A nanobody against a phage head-tail connector protein

A helical surface that mixes exposed hydrocarbon with polar and charged groups poses a double problem: a binder must cover the greasy parts while compensating the polar groups for the water they lose. Here the surface belonged to the phage gp6-like head-tail connector protein from Snodgrassella alvi, and the binder was a nanobody. All structures and binding effects were model predictions, and experiments might show otherwise.

Target sequence: MSIVALSEVKQHLRYDDSESDVILELYINAAEAFIKKYLNQTDVDLSNIAIKQAALLLIGHWDADRNGGSSELPNGQHLPSAVLALLEPFRMPLVV

Starting nanobody: EVQLVESGGGLVQAGGSLRLSCVASGIPISLILLAWYRQPPGNERDWVATIFDDQTGYADSVKGRFTVSRDNAKNTLYLQMNSLEPEDTATYYCWDMINFIWGQGTLVTVSS

Residues are numbered sequentially along each chain, not by an antibody scheme. Each variant was made from, and compared with, the parent sequence, meaning the best design up to that point.

1. D54E/Q55K/M97D/F100Y was predicted to weaken binding. Binder Y100 added a hydrogen bond to target H61, but K55 lost the one Q55 had made to target N29. Binder D97 gave up a backbone hydrogen bond to target W62 and lay near the like-charged target D65, which lost its contacts with binder Y37 and W95. Position 54 made no lasting contact either way. No single edit could be blamed.

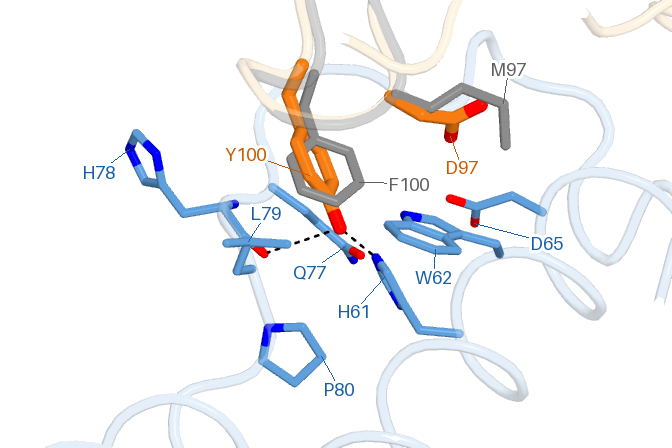
Binder edits F100Y and M97D near target H61, W62 and D65, with old side chains gray, new ones orange and target residues blue. Dashes in these pictures mark polar contacts in a single prediction; the discussion ignores those that don't recur across predictions.

2. The M97W variant looked like a step backward in the predictions. In CDR3, methionine had lain against target W62 and made a backbone hydrogen bond to it. Tryptophan gave no reliable pose, perhaps because its rigid rings could not fit where a flexible chain had.

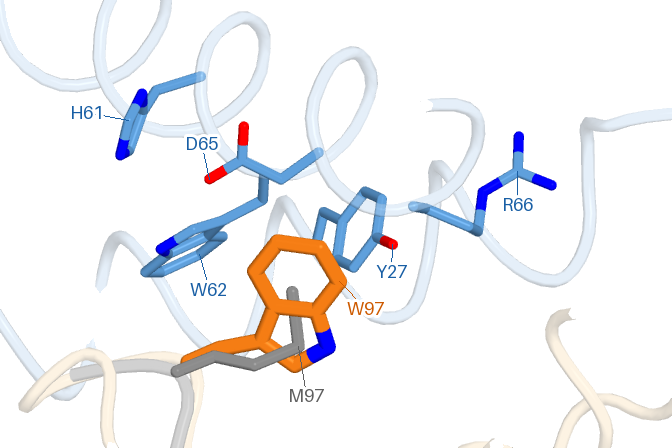
Binder edit M97W with target Y27, W62 and D65.

3. Predicted binding after T50Y/F52Y/T56I/F100Y was far worse than that of the parent sequence. Binder T50 had rested on target I23 and L26, and F52 on the helix from L26 to A33. Crowding there was plausible, but the complex was too uncertain to show it, and the edits could not be separated.

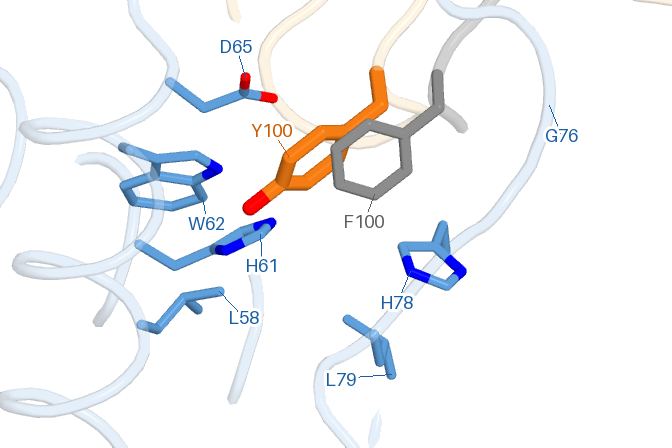
Binder edit F100Y with target H61, W62, H78 and L79.

4. With T50W/I51Y/W95V/I98Y applied, predicted binding fell sharply. Three side chains grew, including binder I98, which had nestled against target F34 and W62, while W95, which had touched target D65, shrank. No dependable pose remained to show which edit mattered.

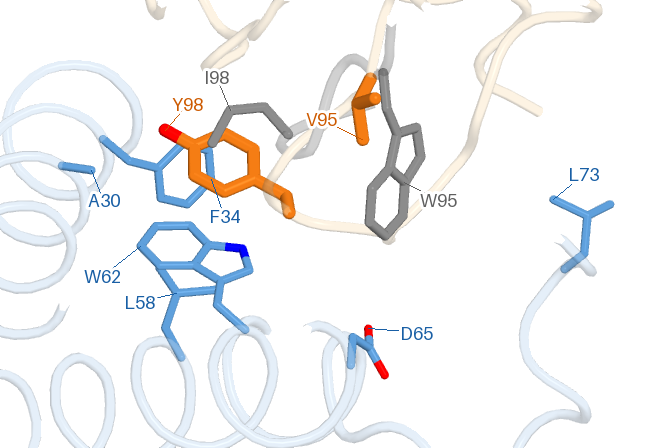
Binder edits I98Y and W95V with target F34, W62 and D65.

5. Carrying Q55Y, the nanobody was expected to bind much less readily. The CDR2 glutamine had both covered target L26 and hydrogen-bonded to target N29. The variant could not be placed with confidence; a stiff ring probably could not do both jobs.

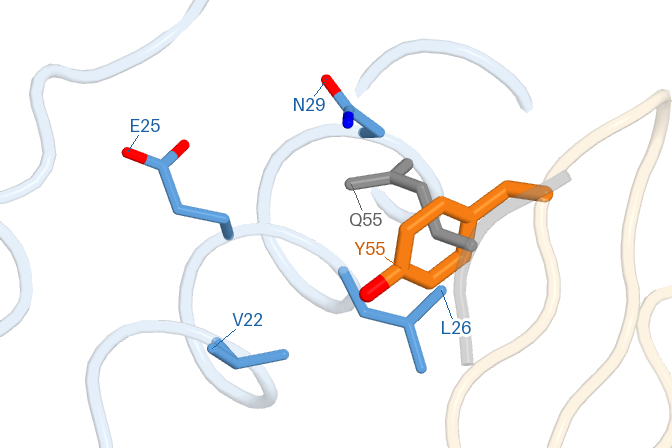
Binder edit Q55Y with target L26 and N29.

6. L33F greatly weakened predicted binding. This CDR1 leucine had sat among target Y27, A30 and W62. Phenylalanine kept the nonpolar character yet yielded no credible pose, suggesting that the space was too tight for a ring.

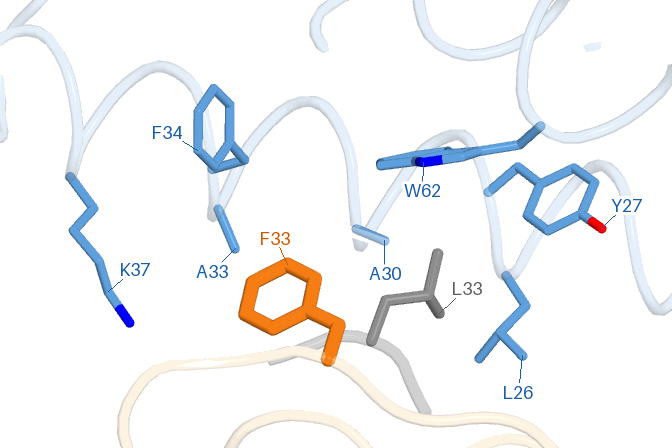
Binder edit L33F with target Y27, A30 and W62.

7. The L31D variant looked like an improvement in the predictions. The CDR1 leucine had only grazed target K37, whereas aspartate formed a salt bridge with it. Trading poorly used hydrocarbon for a complementary charge apparently outweighed the lost contact between binder W95 and target D65. The edit was carried forward.

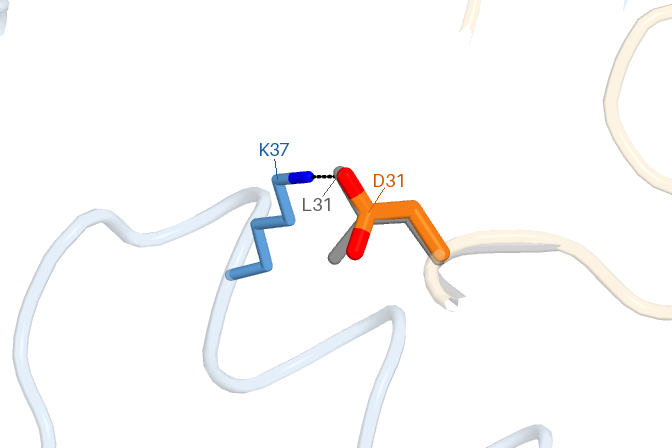
Binder edit L31D with target K37.

8. Computed binding after F52Y was worse than that of the parent sequence. The ring still lay on target L26, N29 and A30 but no longer on A33, and binder D31 lost its salt bridge. The added hydroxyl found no hydrogen-bond partner on the target and may have displaced the ring.

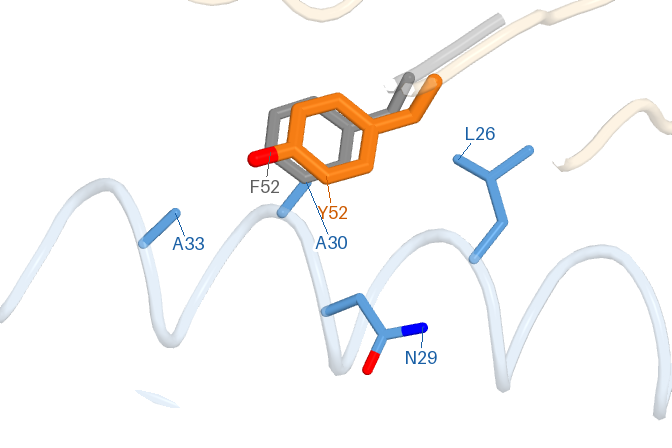
Binder edit F52Y with target L26, N29, A30 and A33.

9. When M97E was applied, predicted binding went up. Glutamate preserved both the packing and the backbone hydrogen bond with target W62, a bond that the shorter aspartate had lacked in the first variant. Yet it lay near the like-charged target D65, which lost its hydrogen bond with binder Y37 and a salt bridge with binder R45. The contacts did not explain the gain. E97 joined the parent sequence.

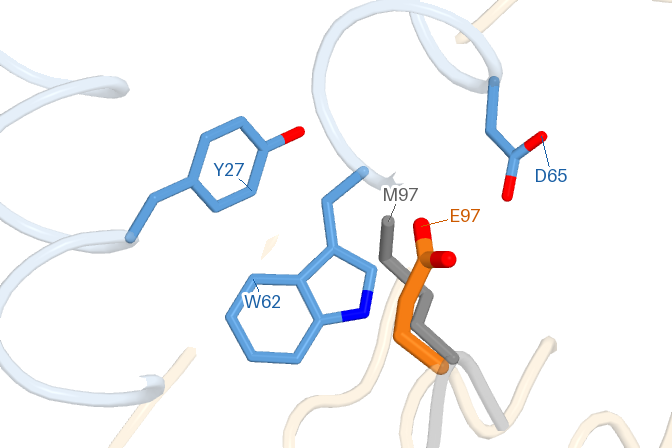
Binder edit M97E with target Y27, W62 and D65.

10. With N99H, the nanobody was predicted to bind about as before. Both residues merely brushed target Q77, so this CDR3 position seemed to contribute little. The parent sequence kept N99.

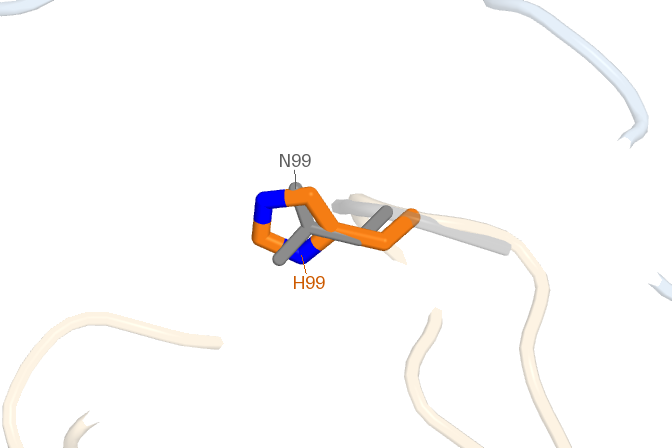
Binder edit N99H, with no target residue close enough to be drawn.

11. E97W severely weakened predicted binding. Glutamate's contacts with target W62 gave way to an unresolved pose. This second setback for tryptophan supported the inference that the position needed a slender side chain.

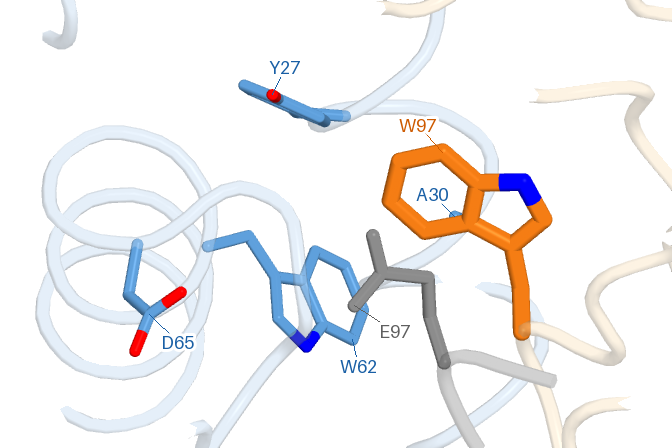
Binder edit E97W with target Y27, W62 and D65.

12. The S30A/T50S/G57A/F100R variant looked like a step forward in the predictions. In CDR3, binder R100 gave up phenylalanine's contacts with the target's G76 to L79 loop, instead hydrogen-bonding to target H61 and forming a salt bridge with target D65. That positive charge may have eased the proximity of D65 to binder E97, although E97 lost its backbone hydrogen bond. In CDR2, A57 gained packing against target V22 and I23, while S50 drew back from I23 and L26. Binder position 30 stayed out of steady contact. All four edits were carried forward, their individual contributions unknown.

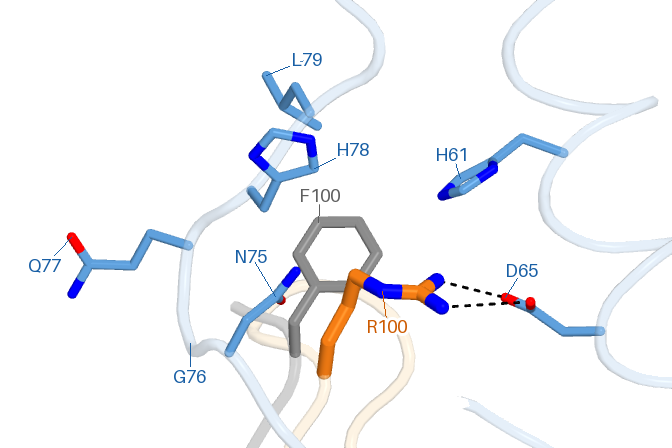
Binder edit F100R with target H61, D65, Q77, H78 and L79.

13. Modelled binding after L33G/S50W/F52L/E97I was far below that of the parent sequence. These edits removed the side chain lying against target Y27, A30 and W62, took the ring off the target's L26 to A33 stretch, enlarged binder position 50 and dropped the charge at 97. With no trustworthy pose, any of them could have been responsible.

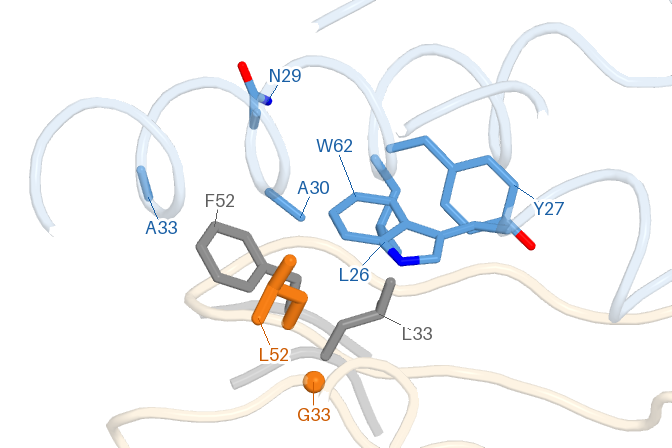
Binder edits F52L and L33G, laid onto the earlier design's pose, with target L26, Y27, A30, A33 and W62.

14. With L33M applied, predicted binding stayed flat. Methionine kept leucine's contacts and also reached target L26, and the salt bridge from binder D31 to target K37, which had lapsed in the parent sequence, returned. A flexible chain seemed to fit where phenylalanine had not, but without net benefit, so L33 stayed.

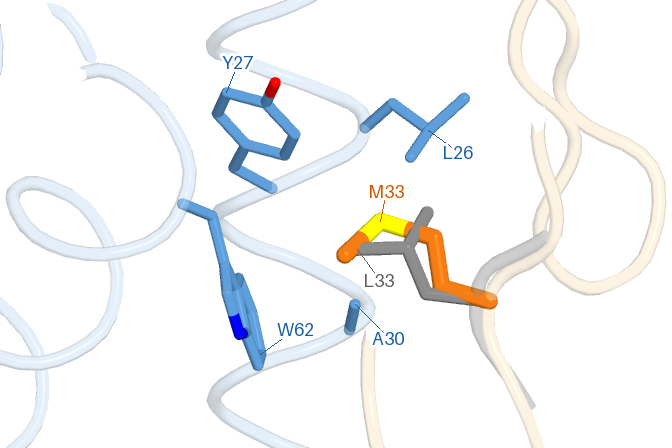
Binder edit L33M with target L26, Y27, A30 and W62.

15. Bearing F52W, the nanobody was expected to bind much as before. Tryptophan covered the same target residues, including the A33 that tyrosine had missed, so size alone seemed not to have been tyrosine's problem. Binder L33 and I98 lost touch with target A30 and W62, respectively. F52 was retained.

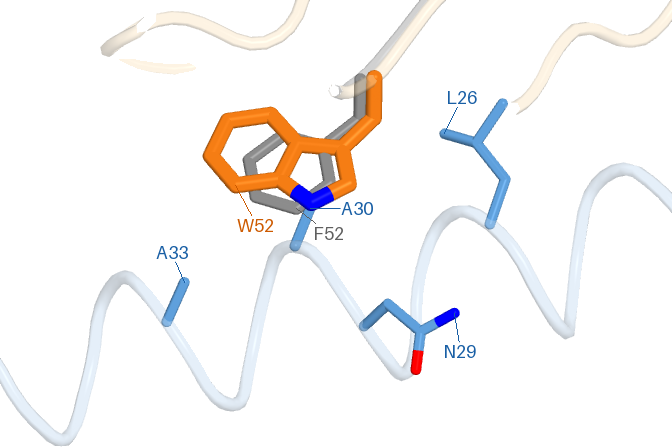
Binder edit F52W with target L26, N29, A30 and A33.

16. N99Q had essentially no effect on predicted binding. The longer amide still only skimmed target G76 and Q77, and a new hydrogen bond from binder Y37 to the backbone of target R66 brought no clear advantage. The edit was not kept.

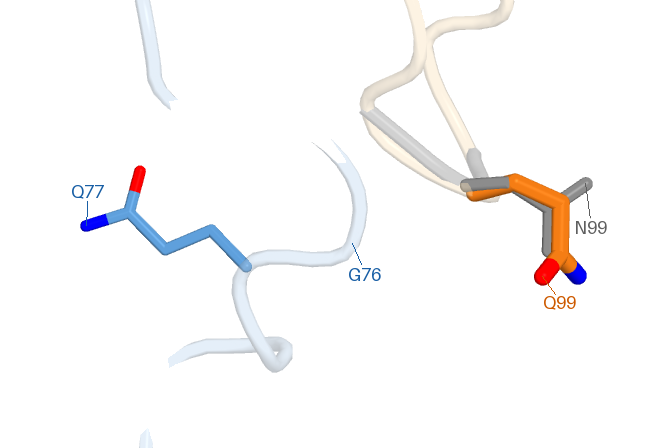
Binder edit N99Q with target G76 and Q77.

17. The S50R variant looked like a large step backward in the predictions. Arginine reached target I23, L26 and Y27 and hydrogen-bonded to Y27, but binder A57 came away from target V22, and binder Y37 from target R66. Wedging a large, charged group into a nonpolar patch probably cost more than the new contacts repaid.

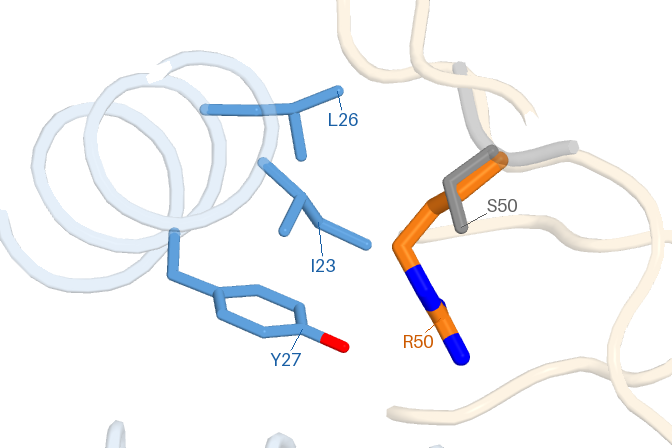
Binder edit S50R with target I23, L26 and Y27.

18. Predicted binding after E97R was far worse than that of the parent sequence. Arginine replaced the like-charge pairing with a salt bridge to target D65 and hydrogen-bonded to the backbone of target W62. However, binder R100 lost its hydrogen bond to target H61, and binder W47 and A57 lost contact with target I23 and V22, respectively. Two arginines may have competed around one carboxylate and shifted the interface.

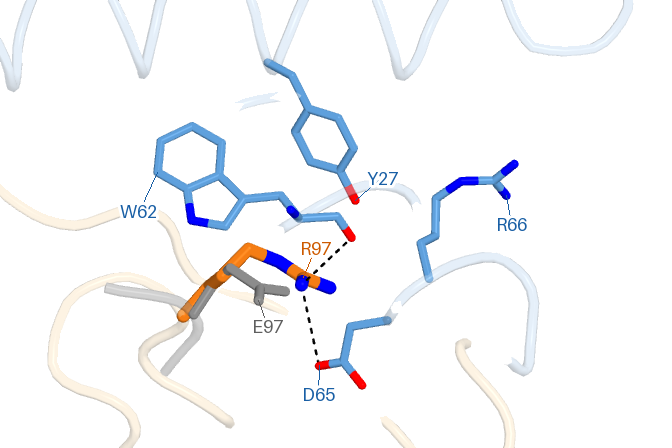
Binder edit E97R with target W62, D65 and R66.

The best design overall was variant 12, which differed from the start by S30A/L31D/T50S/G57A/M97E/F100R. It was predicted to bind far better than the starting nanobody, and its interface was modelled with moderate confidence.

Final nanobody: EVQLVESGGGLVQAGGSLRLSCVASGIPIADILLAWYRQPPGNERDWVASIFDDQTAYADSVKGRFTVSRDNAKNTLYLQMNSLEPEDTATYYCWDEINRIWGQGTLVTVSS

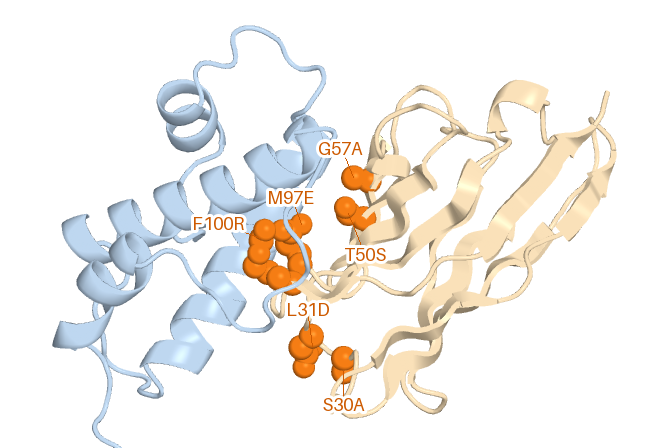
The whole final complex, with the target pale blue, the binder pale orange and the side chains that differ from the start as orange spheres.

The predictions favored a binder that covered the target's nonpolar helix faces closely. That meant leucine or methionine at binder position 33 against target Y27, A30 and W62, phenylalanine or tryptophan at 52 along target L26 to A33, and glutamine at 55 for target N29. Binder I98 on target F34 and W62, and framework Y37 and W47 around target R66 and I23, also carried the interface, though none was tested alone.

Among charged residues, the predictions favored aspartate at binder position 31, although its salt bridge to target K37 came and went, and glutamate at 97 beside target W62. Arginine at 100, facing target H61 and D65, and small residues at 50 and 57 were supported only as part of a joint change. Position 99 was indifferent to the polar residues tried. The choices to avoid were phenylalanine at 33, tyrosine at 52 or 55, bulky residues at 50, and tryptophan or arginine at 97, where even a new salt bridge came with much weaker predicted binding.